# Reviewing a helical minibinder against Ribonuclease H

The target is Ribonuclease H from *Oceaniferula marina*; the sequence used may be one domain of it.

Target sequence: MKQISIYTDGSSRGNPGPGGFGTLLVYNGHCKELSGGFAKTTNNRMEILAALKGIEALSEPCKITLYSDSKYLIDAMDKGWIHGWRKKGWSRGPNKPLKNADLWQRMSKAVQKHQISWQWVKGHAGHRENERCDALATAAADRKGNPPDPGFEA

Starting binder: SIREKLEALLSEIESNSEGFDDEDLYDLEEYVEELIEHSDYYSDSELEEEYEEIQAAFEELLRRRRR

The predicted pose of the binder on its target:
């Protein structure tokens, strides 16, 4: 099983507002960069999407160490909030819709074949890979003509 | 109690985010809301560590903010 490091960051201009994600996959000294921007989204959606894009880019089961400065993402996956949401049909309970349910459903499927270690990193603490992901996310958010985020709702 | 402290801190953050376009402050608010919602997933000592980090982050964001 290949051992992959995935570095992620999300960014937005306002909340909601223009946003983007940056993702770095590292394997045996090789690096692949992914990014994308959206005309209107949230930072939390971009944080989730950054992780999704990295995980979904892998065609075979891997041993993944995923780094994010989003405690929202890390706690959802590492503390297991996502398991509670799945059991409740991707809601937080009666008449309590789950924000970002579309992305969380995708995440639940994407992680099934992998072994993932979720590692929180403090933002702006000098981690080169996360700084690169921030630059990618920010540049993507600032692109003109970004498409809508199809799952975003207020 | 730590949960009461978190709820009070959330109220402070909400009061300071109203009418301002500060993405970091909105993200902090959203995380604290989720932390409170899922507080049963944490020990009291874990919540105390989170509280201190959130409080420090909030104070820094307030110091950097310009109207």
């Amino acid at each position: 099983m290949k051992q992959i490091s995935i570095y992620t960051d999300g960014s937005s201009r306002g909340n909601p507002g223009p946003g983007g994600f940056g993702t770095l996959l590292v394997y045996n000294g090789h690096c692949k960069e992914l990014s994308g921007g959206f005309a209107k989204t949230t930072n939390n959606r971009m944080e989730i999407l950054a992780a999704l894009k990295g995980i979904e880019a892998l065609s075979e089961p891997c041993k993944i160490t995923l780094y994010s400065d989003s405690k929202y993402l890390i706690d959802a996956m590492d503390k297991g909030w996502i398991h509670g949401w799945r059991k409740k049909g991707w809601s937080r309970g009666p008449n309590k819709p789950l924000k970002n349910a579309d992305l969380w459903q995708r995440m639940s499927k994407a992680v099934q074949k992998h072994q993932i270690s979720w590692q929180w990193v403090k933002g702006h603490a000098g981690h080169r890979e996360n700084e690169r992901c921030d630059a990618l996310a920010t540049a993507a958010a600032d692109r003109k003509g970004n498409p809508p985020d199809p799952g975003f709702e207020a | 109690s730590i949960r009461e402290k978190l709820e009070a801190l959330l109220s402070e953050i909400e009061s300071n985010s109203e009418g301002f376009d500060d993405e970091d402050l909105y993200d902090l608010e959203e995380y604290v809301e989720e932390l409170i919602e899922h507080s049963d997933y944490y020990s009291d000592s874990e919540l105390e560590e989170e509280y201190e980090e959130i409080q420090a982050a909030f104070e820094e964001l307030l110091r950097r903010r310009r109207r």

Every structure here is modelled, and every verdict on binding is a prediction drawn from a computed score for the interface, not a measurement.

## Round 1: D21N/E23L

The first round makes two substitutions near the start of the binder's helix 2. Asp21, in the loop just before the helix, only grazes the target's Gly14 and Asn15. Glu23, in the helix itself, does more: its side chain hydrogen-bonds to Ser12 and to the backbone of Gly14, and it also rests against Gly14. D21N removes a charge, while E23L swaps a charged side chain for a greasy one.

The pair scores below the starting design, which remains the template. The model does not settle on a reliable placement for this variant, so its new contacts cannot be read. A plausible reason is that the leucine side chain cannot hydrogen-bond, leaving the polar partners of Glu23 unanswered. The two changes are not separated, however, so neither can be blamed alone.

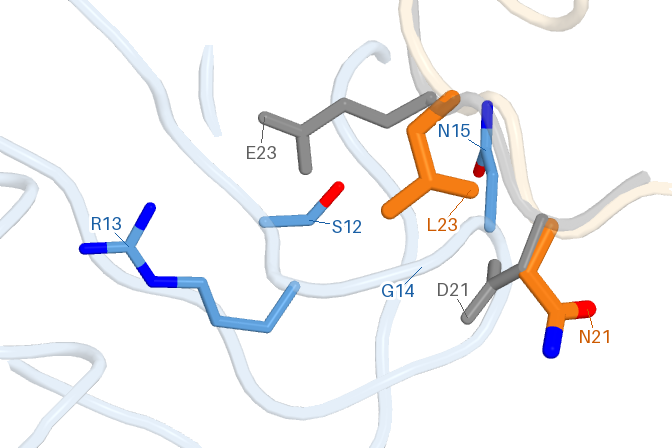
D21N/E23L laid onto the earlier design's pose, with the old side chains in gray, the new ones in orange and the target's Ser12, Arg13, Gly14 and Asn15 in blue. Dashes in these pictures mark polar contacts in a single prediction; some don't hold up in repeat predictions, and the text doesn't count them.

## Round 2: E50Y

This round changes one residue in the binder's helix 3. Glu50 forms a salt bridge with the target's Lys71, but it also sits close to Asp75, which carries the same negative charge. E50Y offers an aromatic ring and a hydroxyl in place of the carboxylate.

The predicted effect is negative, and the starting design stays as the template. Tyr50 does find partners, packing against Lys71 and hydrogen-bonding to Asp75. Elsewhere, the binder's Tyr26 and Asp27 lose contacts with Asn15 and Asn43, while Glu23, Asp24 and Glu30 gain some. The likeliest cost is the lost charge pairing with Lys71, though the contacts alone do not settle it.

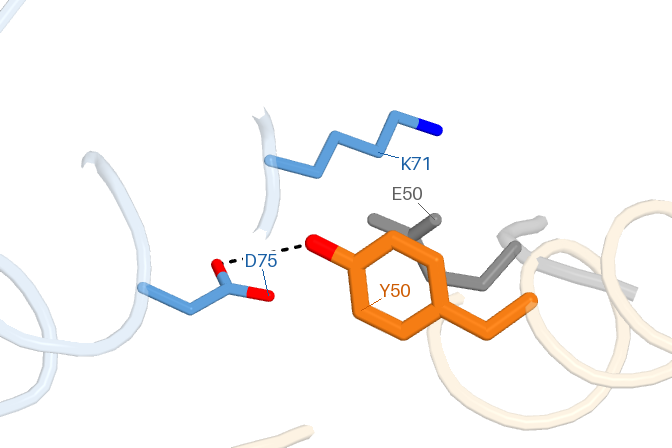
E50Y beside the target's Lys71 and Asp75.

## Round 3: E34W/E37D

Both substitutions fall in the second half of helix 2. The binder's Glu34 lies against the target's Tyr72 and Trp81, and Glu37 makes only a marginal contact with Arg92. E34W introduces a large aromatic side chain; E37D keeps the negative charge on a shorter one.

Predicted affinity is far lower than the template's, so neither change is kept. No dependable arrangement of the complex emerges, and the fate of the old contacts is unknown. Tryptophan is much bulkier than glutamate and carries no charge, which may suit this position poorly, but the pairing with E37D leaves that unproven.

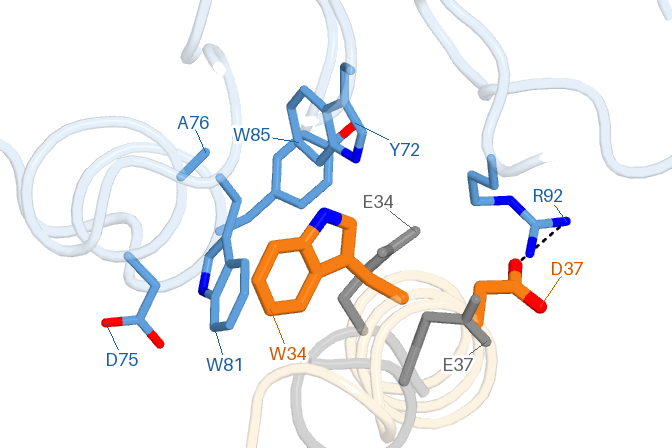
E34W/E37D with the target's Tyr72, Asp75, Ala76, Trp81, Trp85 and Arg92.

## Round 4: E23T/E34D

The template is still the starting design, and two positions already visited are changed again. Glu23 hydrogen-bonds to the target's Ser12 and the Gly14 backbone; Glu34 packs against Tyr72 and Trp81. E23T puts in a small polar residue, and E34D shortens an acidic one.

This combination ranks far lower, and the template is unchanged. Again the model gives no binding arrangement firm enough to interpret. Both new side chains are shorter than the ones they replace, so lost reach is a reasonable suspicion. Which position matters more cannot be told from the pair.

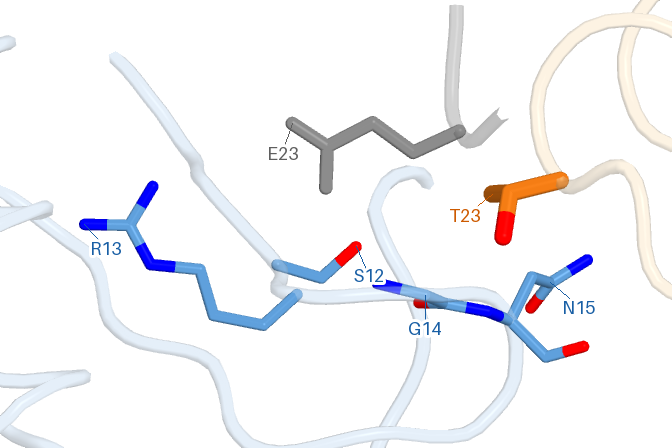
E23T near the target's Ser12, Arg13, Gly14 and Asn15.

## Round 5: E23Q/E33D

Position 23 is changed once more, this time to glutamine, which is close to glutamate in size but uncharged. Glu23 has the same contacts with Ser12 and Gly14 as before. The second substitution, E33D, is at a helix 2 position with no steady contact to the target.

The pair scores above the starting design and becomes the new template, carrying Gln23 and Asp33 forward. The binder shifts on the target. Gln23 now packs on Asn15 and Pro16 and shares a backbone-to-backbone hydrogen bond with Asn15, while Asp33 forms salt bridges with Arg92 and Lys96. Glu30 also reaches Arg92 and Lys99. Tyr26 and Asp27 lose some contacts with Asn15 and Asn43, evidently a tolerable loss here. The added pairing of acidic binder residues with basic target residues probably helps, but the credit belongs to the pair.

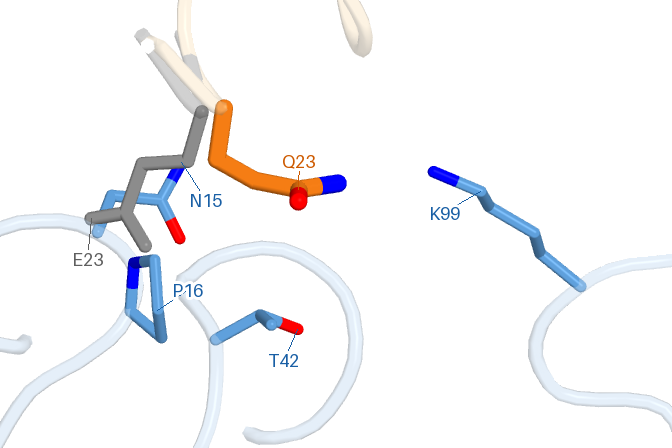
E23Q, with the old binder laid onto the new pose, beside the target's Asn15, Pro16, Thr42 and Lys99.

## Round 6: Y42I/E50D

One substitution is in the loop between helices 2 and 3, the other in helix 3. In the new template, Tyr42 hydrogen-bonds to the target's Asp75 and Trp81 and packs on Asp75 and Lys79. Glu50 packs on Lys71 and pairs with its charge, still close to Asp75. Y42I removes both ring and hydroxyl; E50D shortens the acid.

The result ranks far below the template, which stands. The modelled complex is too uncertain to show what replaces the old contacts. Isoleucine's side chain cannot make the hydrogen bonds of Tyr42, a likely handicap, although E50D may contribute as well.

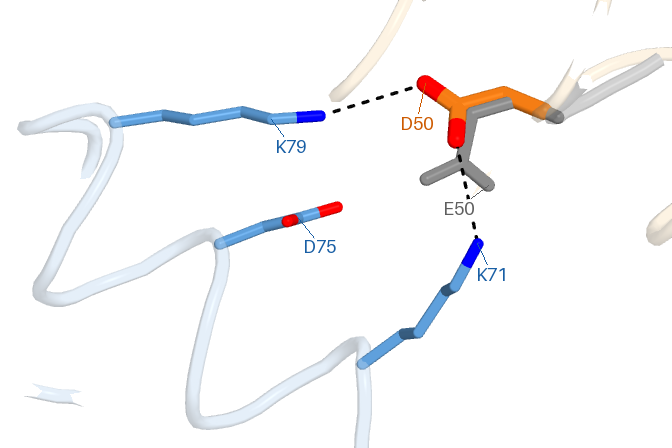
E50D beside the target's Lys71, Asp75 and Lys79.

## Round 7: D27S/Y31D

Both changes lie on helix 2. Asp27 hydrogen-bonds to the target's Asn15. Tyr31 is more deeply involved: it packs on Lys71, Tyr72, Asp75 and Trp81, and hydrogen-bonds to Asp75. D27S gives a smaller, neutral polar residue, and Y31D trades an aromatic ring for a short acid.

The predicted effect is strongly negative, and both substitutions are dropped. There is no trustworthy interface to inspect afterwards. Asp31 would bring a negative charge towards the target's own Asp75, which is probably unfavorable, but D27S was tested at the same time and shares the doubt.

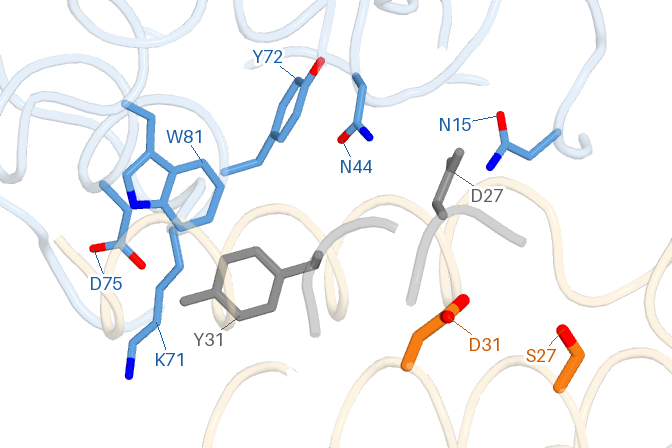
D27S/Y31D laid onto the earlier design's pose, with the target's Asn15, Asn44, Lys71, Tyr72, Asp75 and Trp81.

## Round 8: E30K

A single substitution reverses the charge at position 30 in helix 2. The template's Glu30 forms a salt bridge with the target's Arg92 and packs against Lys99.

Predicted affinity falls far below that of the template, so Glu30 stays. The model cannot place this variant with any assurance. Here the inference is straightforward: Lys30 would point a positive charge at a patch that is already positive, replacing attraction with repulsion.

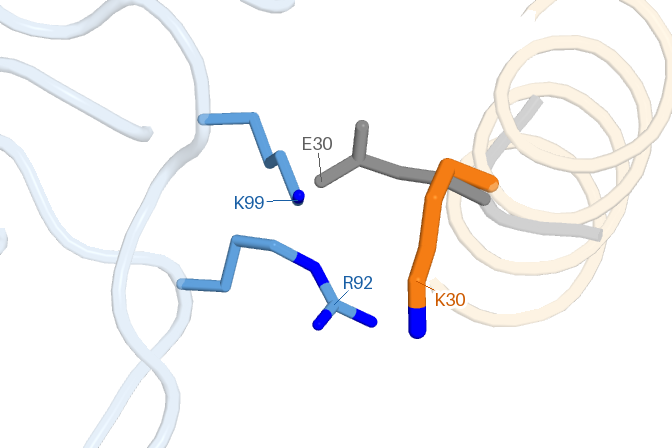
E30K facing the target's Arg92 and Lys99.

## Round 9: Y31Q

Position 31 is now tested alone. Tyr31 still packs on the target's Lys71, Tyr72, Asp75 and Trp81, with a hydrogen bond to Asp75. Glutamine can hydrogen-bond but has no aromatic ring.

Y31Q scores far below the template and is not carried forward. Its placement is unresolved, so no replacement contacts can be described. Because nothing else changes, the drop belongs to this substitution, and the missing ring is the likely cause: polarity alone does not seem to be enough beside Tyr72 and Trp81.

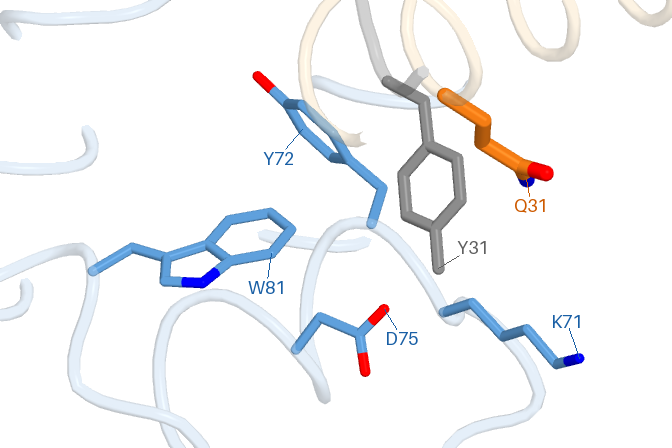
Y31Q among the target's Lys71, Tyr72, Asp75 and Trp81.

## Round 10: D27Y

Asp27 is also examined by itself. Its recorded role in the template is a hydrogen bond to the target's Asn15. D27Y replaces this compact acid with a large aromatic residue.

The variant ranks far lower, leaving the template as it was. This time the new arrangement can be read, and the binder has moved. Tyr27 packs on Asn44 and hydrogen-bonds to the backbone of Lys71. Gln23 turns to Ser12 and Asn43, giving up its contacts with Asn15, and Asp24 loses its hydrogen bond there too. The bulk of tyrosine may be what forces the shift, at the expense of the Asn15 contacts.

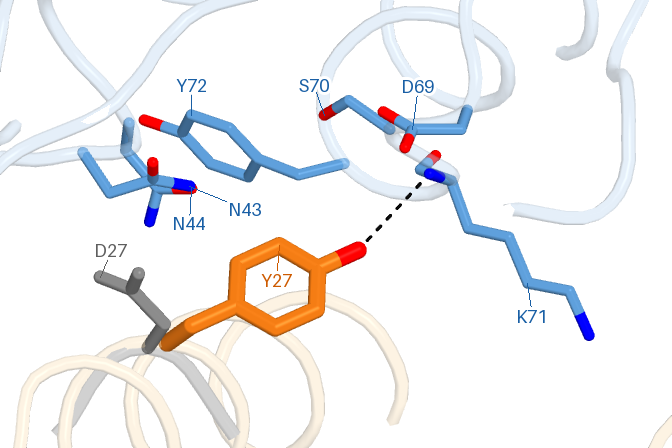
D27Y, with the old binder laid onto the new pose, near the target's Asn43, Asn44, Asp69, Ser70, Lys71 and Tyr72.

## Round 11: Y31H

Position 31 returns with another single substitution. Tyr31 has the same packing and Asp75 hydrogen bond as in the two earlier tests. Histidine is smaller than tyrosine, but it is both aromatic and polar.

Y31H scores above the template and replaces it, so His31 joins Gln23 and Asp33. His31 keeps the packing on Lys71, Tyr72 and Trp81 and the hydrogen bond to Asp75. Gln23 also gains Thr42, while Glu30 loses Lys99, Glu34 loses Arg92 and Glu50 loses its salt bridge with Lys71. Combining a ring with a polar edge probably explains why histidine is accepted; why it surpasses tyrosine is not clear from the contacts.

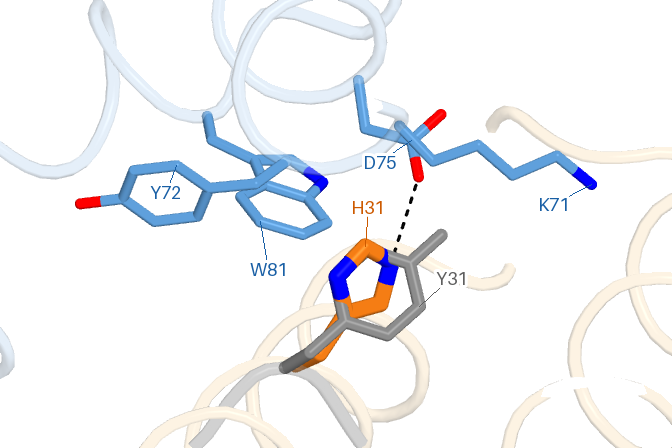
Y31H among the target's Lys71, Tyr72, Asp75 and Trp81.

## Round 12: E30D

This substitution keeps the negative charge at position 30 but shortens the side chain. In the current template, Glu30 packs on the target's Arg92.

The predicted effect is strongly negative, and Glu30 is retained. On paper the contacts look richer: Asp30 forms salt bridges with Arg92 and Lys99 and packs on Lys99, while Glu50 regains its salt bridge with Lys71. The contacts therefore do not explain the fall. They are a reminder that a longer list of charge pairs does not guarantee a better predicted interface.

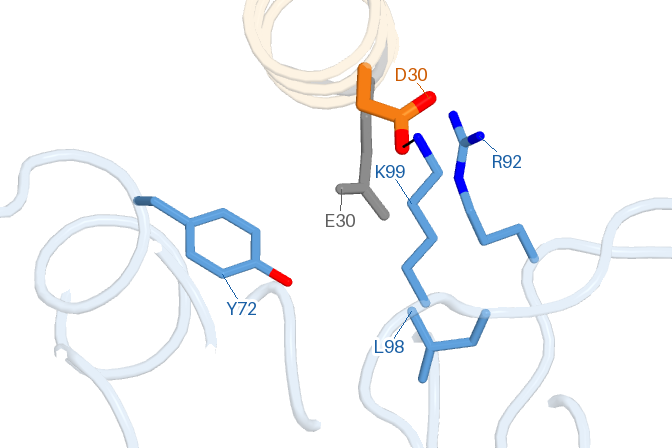
E30D with the target's Tyr72, Arg92, Leu98 and Lys99.

## Round 13: D22L/E46S

The two sites are far apart in the binder's sequence. Asp22, in the loop before helix 2, has a faint contact with the target's Asn15. Glu46, in helix 3, forms a salt bridge with Lys79. D22L adds a hydrophobic side chain, and E46S removes an acid.

Together they rank far below the template, which is kept. No convincing bound arrangement is available for comparison. Ser46 has no charge to offer Lys79, a probable loss, but the effect of Leu22 cannot be set aside.

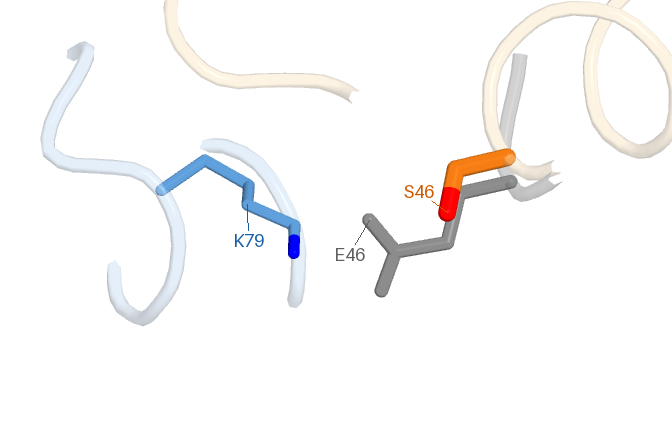
E46S beside the target's Lys79.

## Round 14: E34M/H38F

Both substitutions make helix 2 more hydrophobic where it meets the target's tryptophans. Glu34 now packs on Trp81 and Trp85, hydrogen-bonds to Trp85 and forms a salt bridge with Arg92. His38 packs on Trp81.

Predicted affinity is much lower, and neither change survives. The model offers no firm view of the altered interface. Methionine could still pack, but it cannot replace the charge pairing of Glu34, which may be why the greasier version fares poorly. Phe38 remains an untangled second factor.

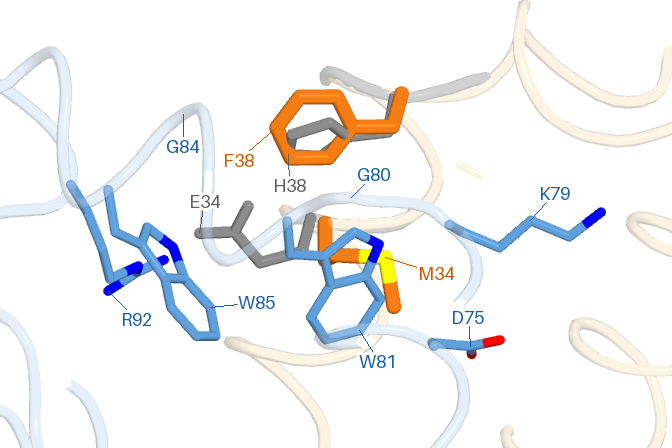
E34M/H38F laid onto the earlier design's pose, with the target's Asp75, Lys79, Gly80, Trp81, Gly84, Trp85 and Arg92.

## Round 15: H31V/L35Q

His31 packs on the target's Lys71, Tyr72 and Trp81 and hydrogen-bonds to Asp75. One turn along helix 2, Leu35 lightly brushes Asp75 and Trp81. H31V leaves a small hydrophobic residue, while L35Q turns a hydrophobic position polar.

The pair scores far below the template, so His31 and Leu35 remain. Its binding arrangement is not resolved. Val31 lacks both the ring and the polar group of histidine, a likely weakness given the earlier results at this position, though L35Q may add to it.

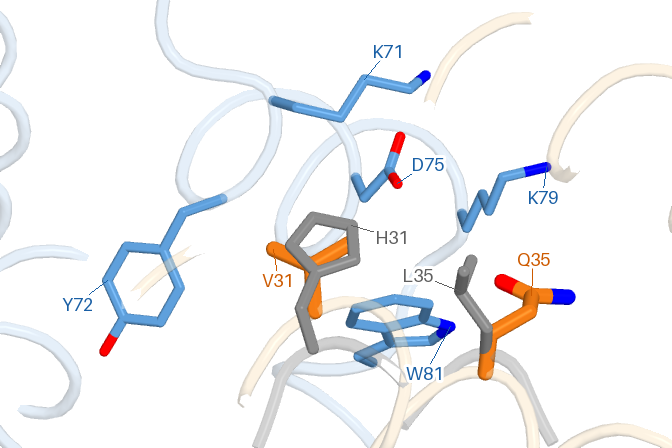
H31V/L35Q near the target's Lys71, Tyr72, Asp75, Lys79 and Trp81.

## Round 16: D33Q/Y41A

Both substitutions are on helix 2. Asp33 holds salt bridges with the target's Arg92 and Lys96. Tyr41 contributes a hydrogen bond to Lys79 through its backbone, not its side chain. D33Q gives up the charge for a longer polar side chain, and Y41A trims the ring away.

The pair ranks higher than the template and is adopted. Gln33 hydrogen-bonds to both Arg92 and Lys96 and packs on Lys96. Ala41 keeps the backbone hydrogen bond and packs on Lys79. Glutamine's polar side chain can plausibly stand in for the acid here, but the gain cannot be divided between the two changes.

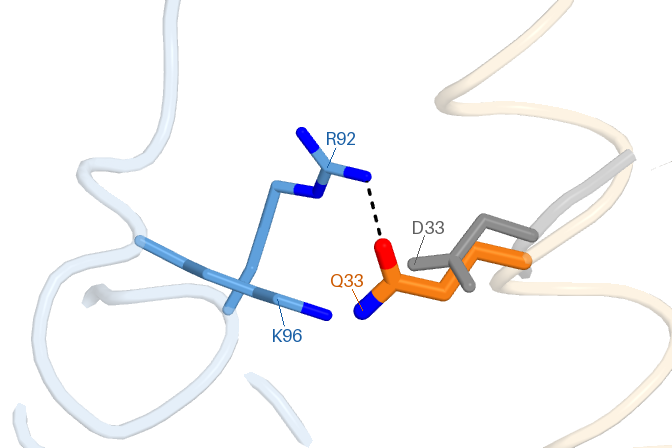
D33Q beside the target's Arg92 and Lys96.

## The best design

The last template is the best design overall, and it ranks far above the start. It differs by Gln23, His31, Gln33 and Ala41.

Final binder: SIREKLEALLSEIESNSEGFDDQDLYDLEEHVQELIEHSDAYSDSELEEEYEEIQAAFEELLRRRRR

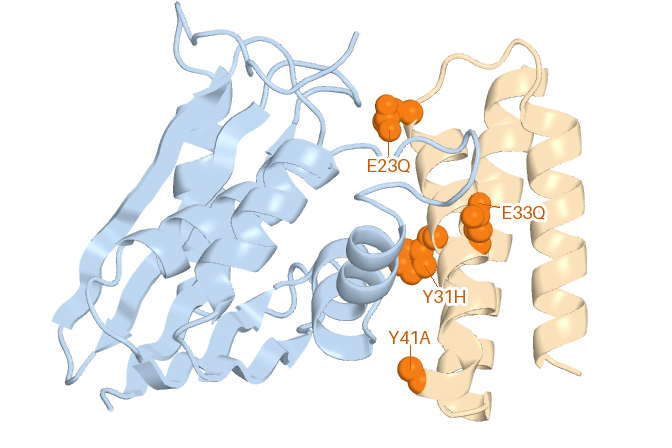
The whole final complex, with the target in pale blue, the binder in pale orange and the side chains that differ from the start as orange spheres.

## What this target wants from a binder

The predictions favor a polar, largely acidic helix 2 with an aromatic residue at its center. Position 31 gives the clearest lesson: beside the target's Lys71, Tyr72, Asp75 and Trp81, it needs a ring that can also hydrogen-bond. Histidine ranks above tyrosine, and glutamine alone fails badly; aspartate and valine also fare poorly, though only in pairs.

Near the target's Arg92 and Lys99, glutamate is favored at position 30. Lysine is strongly disfavored, and even aspartate ranks far lower, so charge is not the whole requirement. Position 33 is more flexible: aspartate and then glutamine both appear in improved pairs, facing Arg92 and Lys96.

At the Asn15 end, position 23 appears to suit a long polar side chain, with glutamine the best seen, while leucine and threonine appear only in losing pairs. Position 27 favors a compact aspartate over bulky tyrosine. Against Trp81 and Trp85, keeping Glu34 and His38 is the safer choice, since every tested replacement loses, but always in company.

On the other side, the predictions support keeping Tyr42 by Asp75 and Lys79, and Glu46 by Lys79, again on paired evidence. Glu50 is preferred to tyrosine near Lys71, despite its closeness to Asp75. Position 41 tolerates alanine, as its hydrogen bond comes from the backbone. What to avoid is positive charge facing Arg92 and Lys99, bulk at position 27, and the loss of the ring at position 31.